An isoleucine in the last strand of the target, co-chaperonin GroES from Aerococcaceae, stood out at a site where hydrophobic side chains lay among acidic residues and lysines. The binder was a helical minibinder of 92 residues.

Target sequence: MLKPLGKRVIIKLESNEKVSTGGLVLASAAKEKPTQGEVIALGQLVTEEDIVKTGDVVLFNEFSGTTITHEGTDYLVIDLEEVLAILG

Starting binder sequence: QSVSEMYDEAKTEAEARAFAEREYRREGVSLRHVAPVVRIAMRFMRDAVRNPEKALRSGRLSAAEIRRILAGQMPVIERFIRRRVADDKAAQ

In silico complex, binder last:
């Protein structure tokens, strides 16, 4: 089980398996755009005053944090301060 | 257009306070908790306004997306308040 340290969270990234004839054009170096994911783990310094909890879907900047692959699934390890919003 | 123009803090605080008062009263838990719980909720809203403002200025988020994000924060606050009511009830 992945356990983030400090004031970090782990976000489960949605699979981007849609590949069409035109899908690769969208992979070009376009302007930075926020992405979404589900929080699956909270670091030990995340408190109730941070309001975030596991199961929340959150918005974050595309180039924030560090992406890792664990047991075939992609996750993002990111500082909580780089999370832009909780999407209720 | 700025994010602060999209967000009515006084109205949001009044709504959060009214909701918290109803929930604490419904569960028979002291209303002394309402002020500190609302304070935390409003700190959360202030961050939810400030963080997307950078994204708006840099072009990462549109004004419409930010309005949708802000409108969606009340349910998050309500869930937080319900959790605090349950915790405070268990502690009394």
């Amino acid at each position: 089980m992945l356990k983030p340290l400090g004031k970090r969270v782990i976000i489960k990234l949605e699979s981007n398996e849609k590949v069409s004839t035109g899908g690769l054009v969208l992979a070009s170096a376009a302007k930075e755009k926020p992405t979404q994911g589900e929080v699956i783990a909270l670091g030990q310094l995340v408190t109730e005053e941070d309001i975030v909890k596991t199961g929340d879907v959150v918005l974050f900047n595309e180039f924030s944090g560090t992406t890792i692959t664990h047991e075939g699934t992609d996750y993002l390890v990111i500082d909580l301060e780089e999370v832009l919003a909780i999407l209720g | 257009q700025s994010v602060s123009e999209m967000y009515d803090e006084a109205k949001t605080e009044a709504e959060a306070r009214a909701f918290a008062e109803r929930e604490y009263r419904r569960e028979g838990v002291s209303l002394r908790h309402v002020a500190p719980v609302v304070r935390i909720a409003m700190r959360f809203m202030r961050d939810a306004v400030r963080n997307p403002e950078k994204a708006l200025r840099s072009g990462r988020l549109s004004a419409a997306e930010i309005r949708r994000i802000l409108a969606g924060q009340m349910p998050v606050i309500e869930r937080f308040i319900r959790r605090r009511v349950a915790d405070d009830k268990a502690a009394q």

Every structure and every effect on binding described here was computed, not measured.

## Variant 1: position 40

Arginine in place of Ile40, in the binder's second helix, came out behind the starting design in the prediction. A branched hydrophobic side chain became long and positively charged, but neither design could be placed reliably on the target, so no contact explained the result.

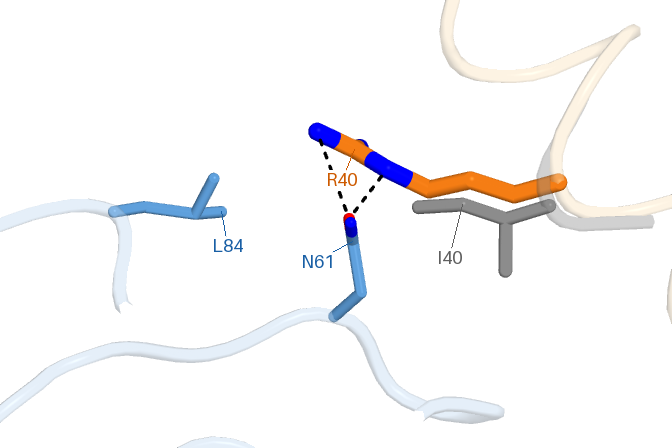
Arginine (orange) in place of the binder's Ile40 (gray), with target residues Asn61 and Leu84 in blue. Dashes in these pictures mark polar contacts in a single prediction; a bond that most other predictions lack is treated as absent in the text.

## Variant 2: position 51

Tyrosine in place of Asn51, further along the same binder helix, was predicted to impair binding. The binding mode was uncertain with either the small amide or the aromatic ring, leaving the cause open.

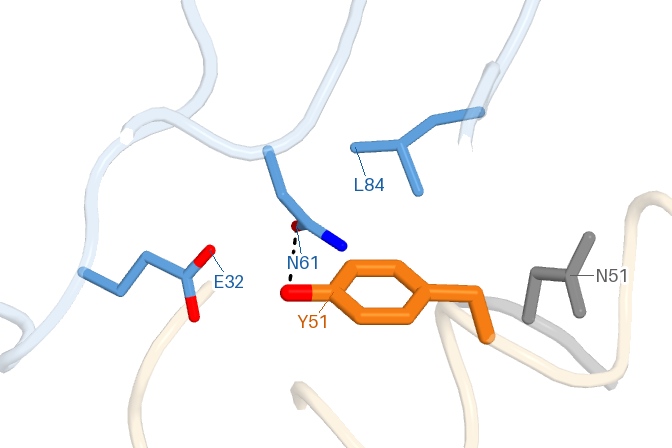
Tyrosine in place of Asn51, with the target's Glu32, Asn61 and Leu84.

## Variant 3: position 79

With tyrosine in place of Arg79 in its third helix, the binder fell behind the start in the prediction. It lost a positive charge, though neither model was dependable enough to identify a partner for that charge.

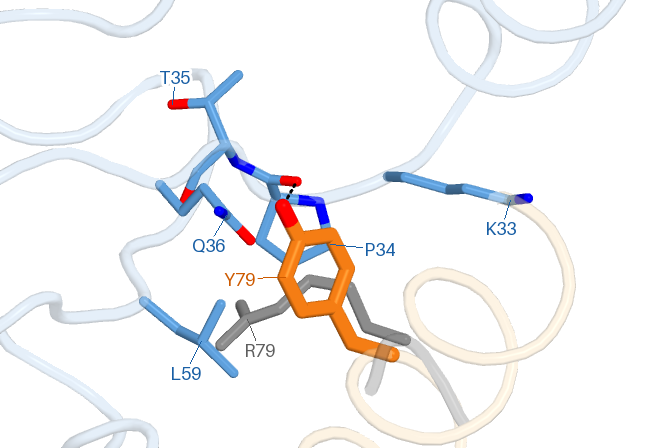
Tyrosine in place of Arg79, with target residues including Lys33, Pro34 and Leu59.

## Variant 4: position 40

Tryptophan in place of the binder's Ile40 impaired predicted binding. Aromatic bulk, like charge before it, left the binder without a well-defined position on the target.

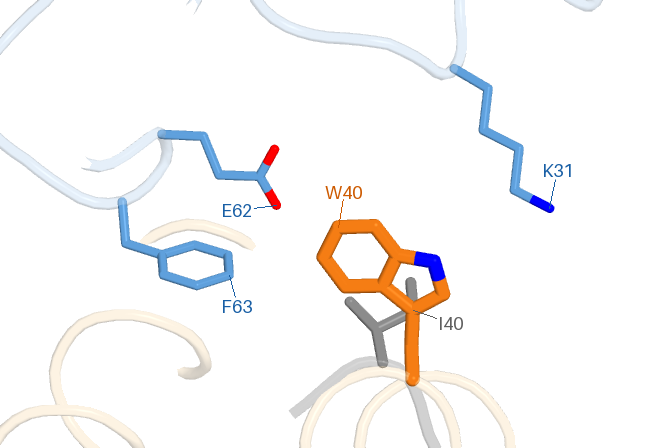
Tryptophan in place of Ile40, with the target's Lys31, Glu62 and Phe63.

## Variant 5: position 76

Serine in place of Val76, in the binder's third helix, came out behind in the prediction. Losing hydrophobic surface may have mattered, but neither model offered trustworthy contacts. The start remained the best design so far.

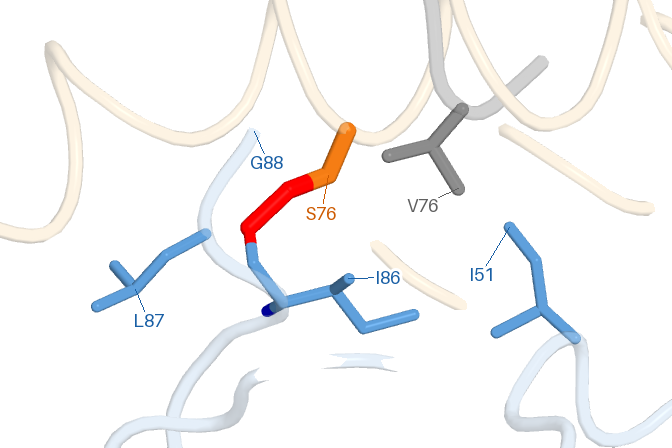
Serine in place of Val76, with the target's Ile51, Ile86, Leu87 and Gly88.

## Variant 6: position 47

Arginine in place of Asp47, in the binder's second helix, was predicted to improve binding. Where the aspartate design had no clear binding mode, this one settled on the target, with Arg47 forming a salt bridge to the target's Asp50 and a hydrogen bond to its backbone. Reversing the charge probably turned repulsion from an acidic surface into attraction. The change was carried forward.

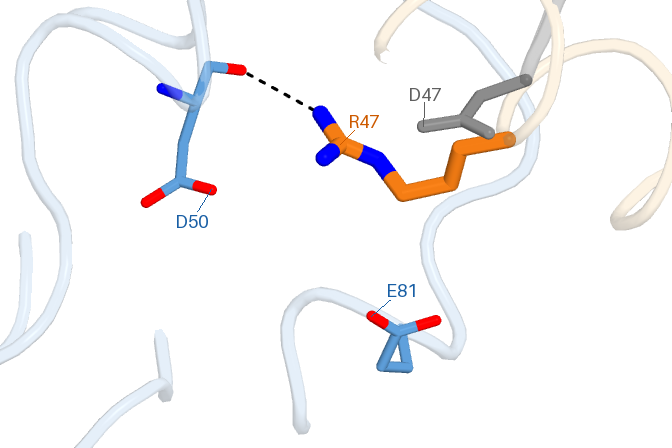
Arginine in place of Asp47, with the target's Asp50 and Glu81.

## Variant 7: position 60

Serine in place of Arg60, in a binder loop, left predicted binding about level with the best design so far. Arginine had rested against the target's Glu32 and Lys33 and hydrogen-bonded to their backbone, whereas serine only grazed the target from Lys31 to Pro34. The arginine's contacts therefore seemed dispensable, but the change was not kept.

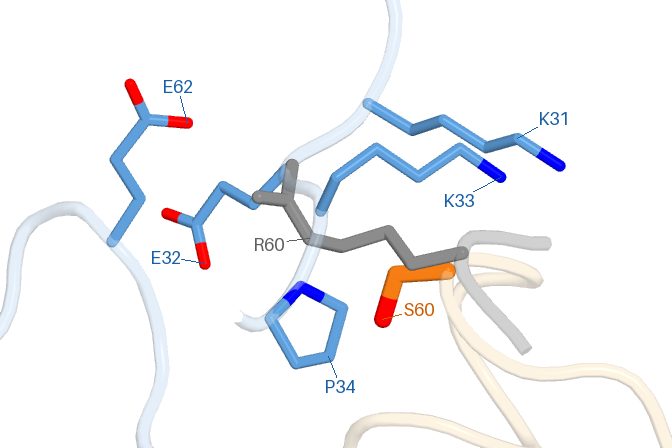
Serine in place of Arg60, with the target's Lys31 to Pro34 and Glu62.

## Variant 8: position 79

Tryptophan in place of the binder's Arg79 came out far behind in the prediction. Arginine had made a salt bridge with the target's Asp56 and a hydrogen bond to the target backbone at Ile51. With tryptophan the complex became uncertain, plausibly because a rigid, neutral ring could not reproduce that pairing.

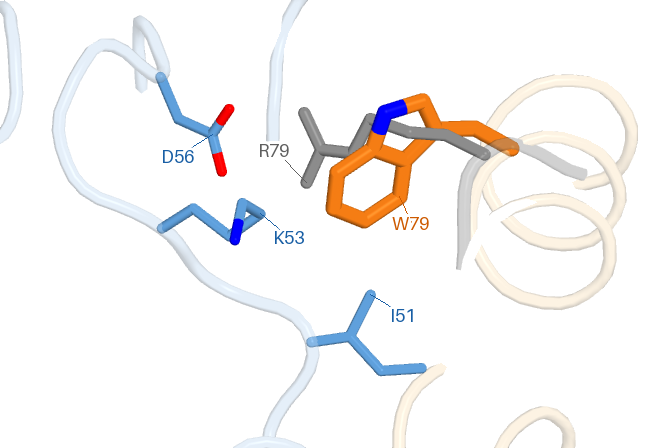
Tryptophan in place of Arg79, with the target's Ile51, Lys53 and Asp56.

## Variant 9: position 79

Tyrosine in place of Arg79, now in the binder carrying Arg47, was predicted to impair binding. No reliable placement remained. Tyrosine's hydroxyl could donate a hydrogen bond but offered no charge to the target's Asp56, a shortcoming it shared with tryptophan and a likely reason for both results.

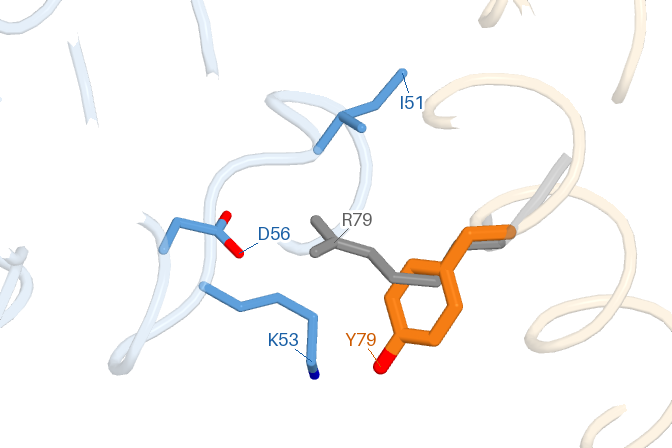
Tyrosine in place of Arg79, with the target's Ile51, Lys53 and Asp56.

## Variant 10: position 40

The prediction put lysine in place of the binder's Ile40 behind the best design so far. Isoleucine had lain against the target's Glu49, yet a positive charge beside that acid left the binding mode unresolved. Together with the arginine and tryptophan results, this suggested a need for compact hydrophobic packing.

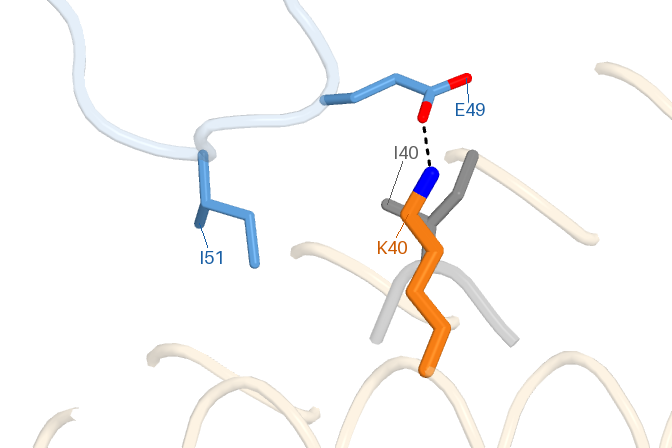
Lysine in place of Ile40, with the target's Glu49 and Ile51.

## Variant 11: position 41

Leucine in place of Ala41, in the binder's second helix, was predicted to impair binding severely. Alanine had only brushed the target's Ile51, and with leucine the binder no longer docked convincingly. That light contact may have marked a space too tight for a larger side chain.

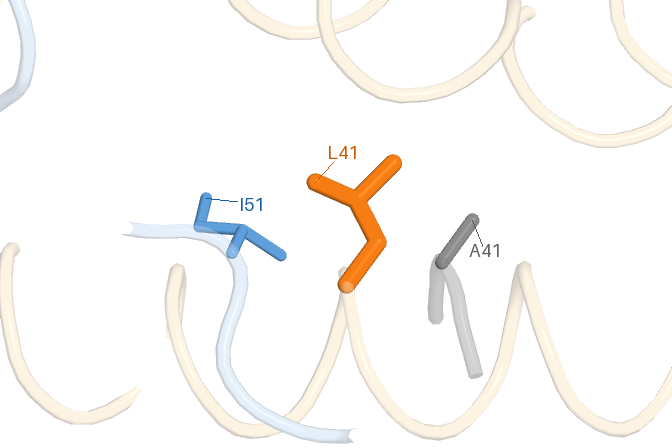
Leucine in place of Ala41, with the target's Ile51.

## Variant 12: position 47

With phenylalanine in place of Arg47, the binder dropped far behind in the prediction. The ring could supply neither the salt bridge nor the backbone hydrogen bond to the target's Asp50, and the complex lost definition. Merely removing the original aspartate's charge was apparently insufficient; arginine seemed to contribute something of its own.

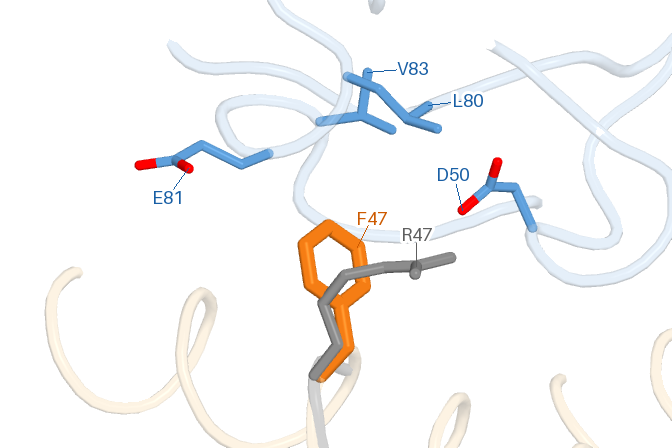
Phenylalanine in place of Arg47, with the target's Asp50, Leu80, Glu81 and Val83.

## Variant 13: position 44

Leucine in place of Phe44, in the binder's second helix, greatly impaired predicted binding. Phenylalanine had nestled against the target's Ile51 and Ile86, while the leucine variant had no dependable placement. Although still hydrophobic, leucine probably lacked the reach and flat surface to cover both isoleucines.

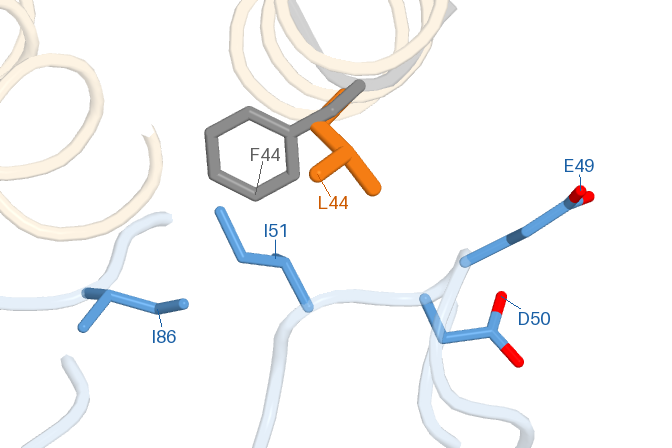
Leucine in place of Phe44, with the target's Glu49, Asp50, Ile51 and Ile86.

## Variant 14: position 83

Tyrosine in place of Arg83, in the binder's third helix, made little difference to the prediction. Arginine had formed a salt bridge with the target's Glu48 while sitting near the like charge of the target's Lys53; tyrosine scarcely reached that glutamate. Losing an attraction and a repulsion together may have balanced out. Arginine stayed.

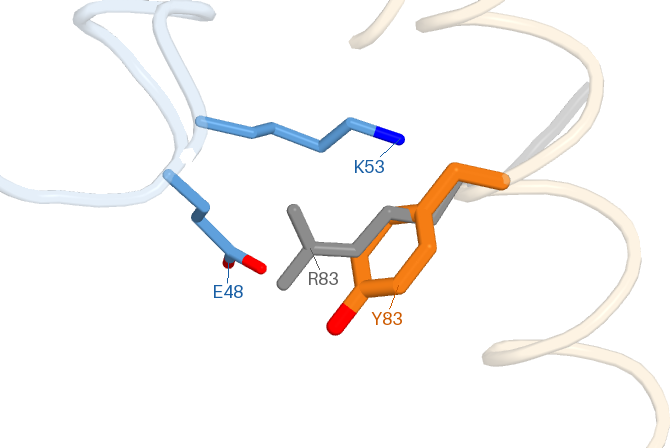
Tyrosine in place of Arg83, with the target's Glu48 and Lys53.

## Variant 15: position 44

Tyrosine in place of the binder's Phe44 came out ahead in the prediction. The ring kept its packing against the target's Ile51 and Ile86 and added a hydrogen bond to the backbone of the latter. The hydroxyl probably satisfied a polar group on that strand without sacrificing aromatic contact. Tyr44 joined Arg47 in the best design so far.

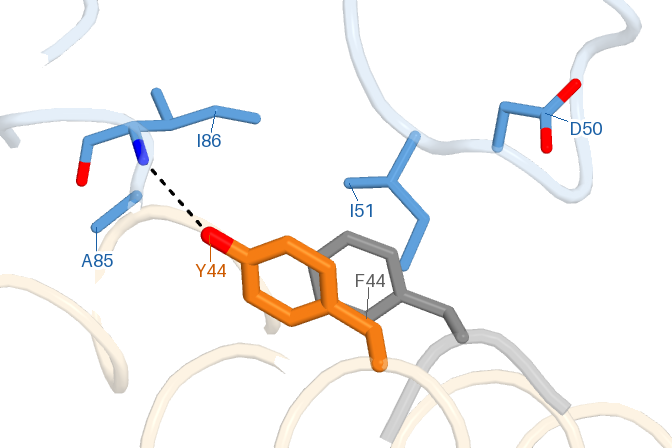
Tyrosine in place of Phe44, with the target's Asp50, Ile51, Ala85 and Ile86.

## Variant 16: position 48

Tryptophan in place of Ala48, in the binder's second helix, was predicted to impair binding. Alanine had made glancing contact with the target's Leu84, and tryptophan pressed against both that residue and the neighbouring Ala85. However, the binder's Tyr44 lost its hydrogen bond to the target's Ile86, and the binder's Ile69 lost its packing against the target's Leu59. The extra bulk appeared to cost more elsewhere than it gained locally.

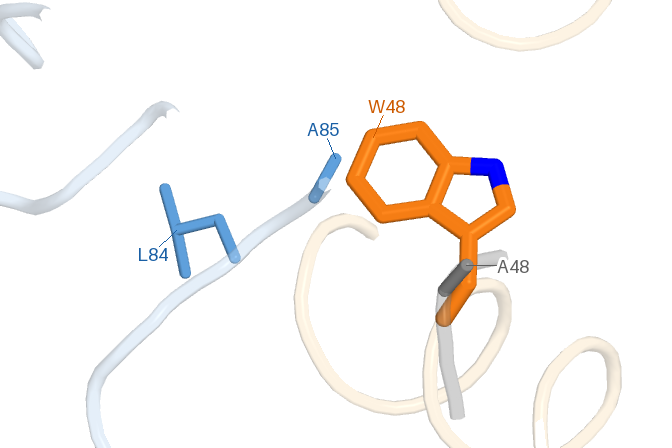
Tryptophan in place of Ala48, with the target's Leu84 and Ala85.

## Variant 17: position 87

Arginine in place of Asp87, in the binder's third helix, came out behind in the prediction. Repulsion from the target's Glu48 became a salt bridge, and the binder's Arg47 gained a hydrogen bond to the target backbone at Leu80. The binder's Arg60 lost a salt bridge with the target's Glu32, but since serine had been tolerated at position 60, the contacts did not readily explain the outcome.

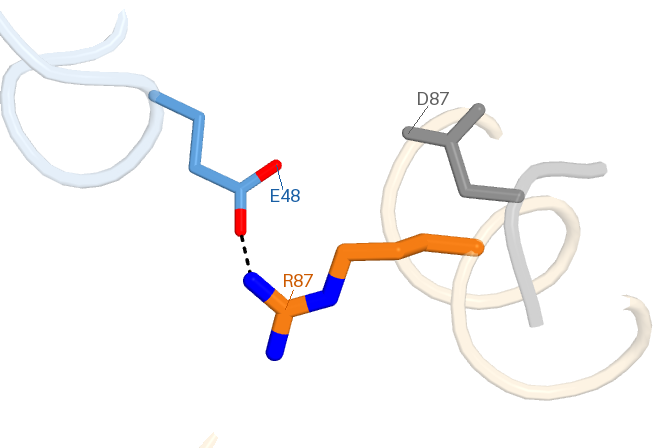
Arginine in place of Asp87, with the target's Glu48.

## Variant 18: position 65

Arginine in place of Glu65, in the binder's third helix, was predicted to impair binding sharply. Glutamate had held no consistent contact with the target, yet reversing its charge left the binder's position in doubt. No lost contact accounted for this, although longer-range electrostatics may have contributed.

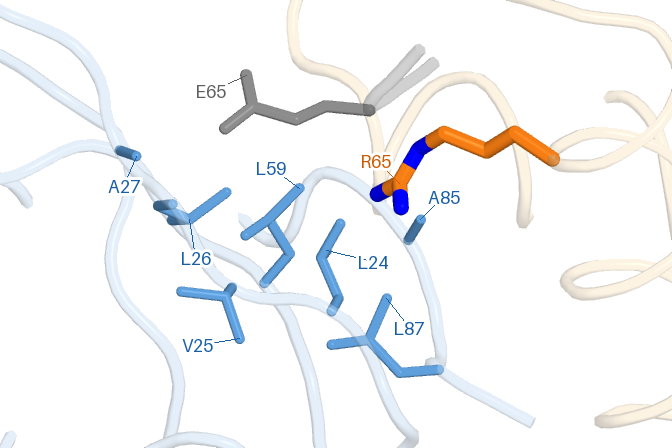
Arginine in place of Glu65, with target residues including Leu59, Ala85 and Leu87.

## Variant 19: position 52

Leucine in place of Pro52, in the binder's second helix, came out far ahead in the prediction. Proline had skimmed the target's Leu84, and leucine met the target's Leu59 just as lightly. Elsewhere, the binder's Ile40 gained packing against the target's Ile51, the binder's Asn51 a hydrogen bond to the target backbone at Leu84, and the binder's Glu65 a salt bridge with the target's Lys33.

In exchange, the binder's Ile69 left the target's Leu59, and the binder's Arg79 gave up its hydrogen bond to the target's Ile51 and its packing against the target's Lys53. Replacing proline, with its constrained backbone and missing amide hydrogen, may have let the helix relax and the interface reseat. The change was kept.

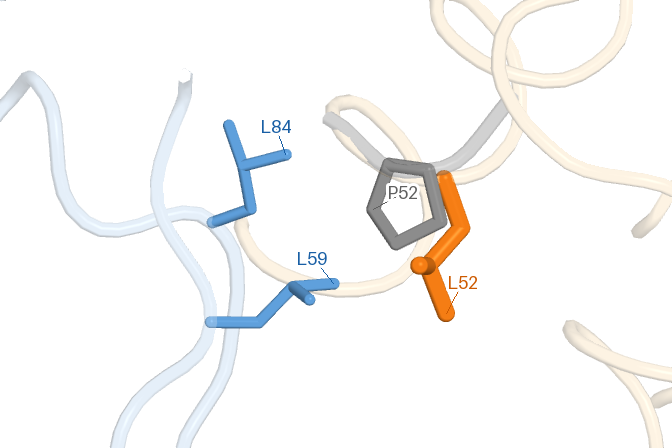
Leucine in place of Pro52, with the target's Leu59 and Leu84.

## The best design overall

The binder combining Tyr44, Arg47 and Leu52 came out far ahead of the start in the prediction, with a confidently modelled interface.

Its sequence: QSVSEMYDEAKTEAEARAFAEREYRREGVSLRHVAPVVRIAMRYMRRAVRNLEKALRSGRLSAAEIRRILAGQMPVIERFIRRRVADDKAAQ

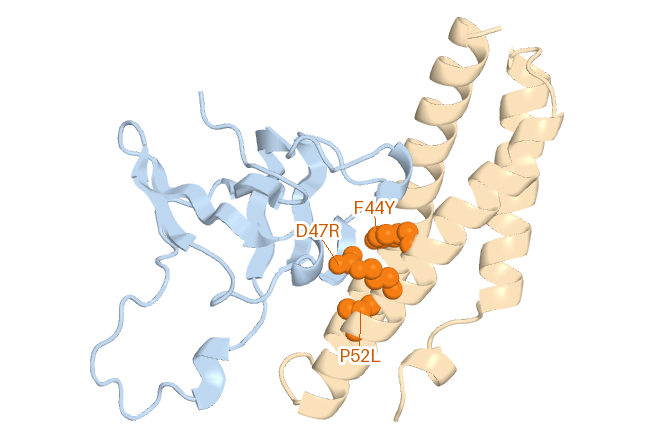
The whole final complex, with the target pale blue, the binder pale orange and the side chains that differ from the start as orange spheres.

## What the predictions favored

The predictions favored an aromatic ring at binder position 44 against the target's Ile51 and Ile86, preferably tyrosine with its hydrogen bond to the target backbone. Around it, they preferred isoleucine at 40, valine at 76 and small alanines at 41 and 48. The binder's Phe80 added packing against the target's Ile51, and the binder's Gln73 a hydrogen bond to the target backbone at Ile86, though neither was varied.

Arginine was favored at binder positions 47 and 79. In the final model, Arg79 still paired with the target's Asp56, while Arg47 lay against the target's Glu81 and hydrogen-bonded to the target backbone at Val83, so its value probably went beyond its earlier salt bridge. The binder also fared better with asparagine than tyrosine at 51, and much better with glutamate than arginine at 65 and with leucine than proline at 52. Positions 60 and 83 each tolerated the one replacement tried.

The predictions argued against aromatic rings at binder positions 47 and 79, added bulk at 40, 41 or 48, and leucine at 44. They also gave no general reward for positive charge: at binder positions 40 and 87 it impaired predicted binding even beside a target glutamate.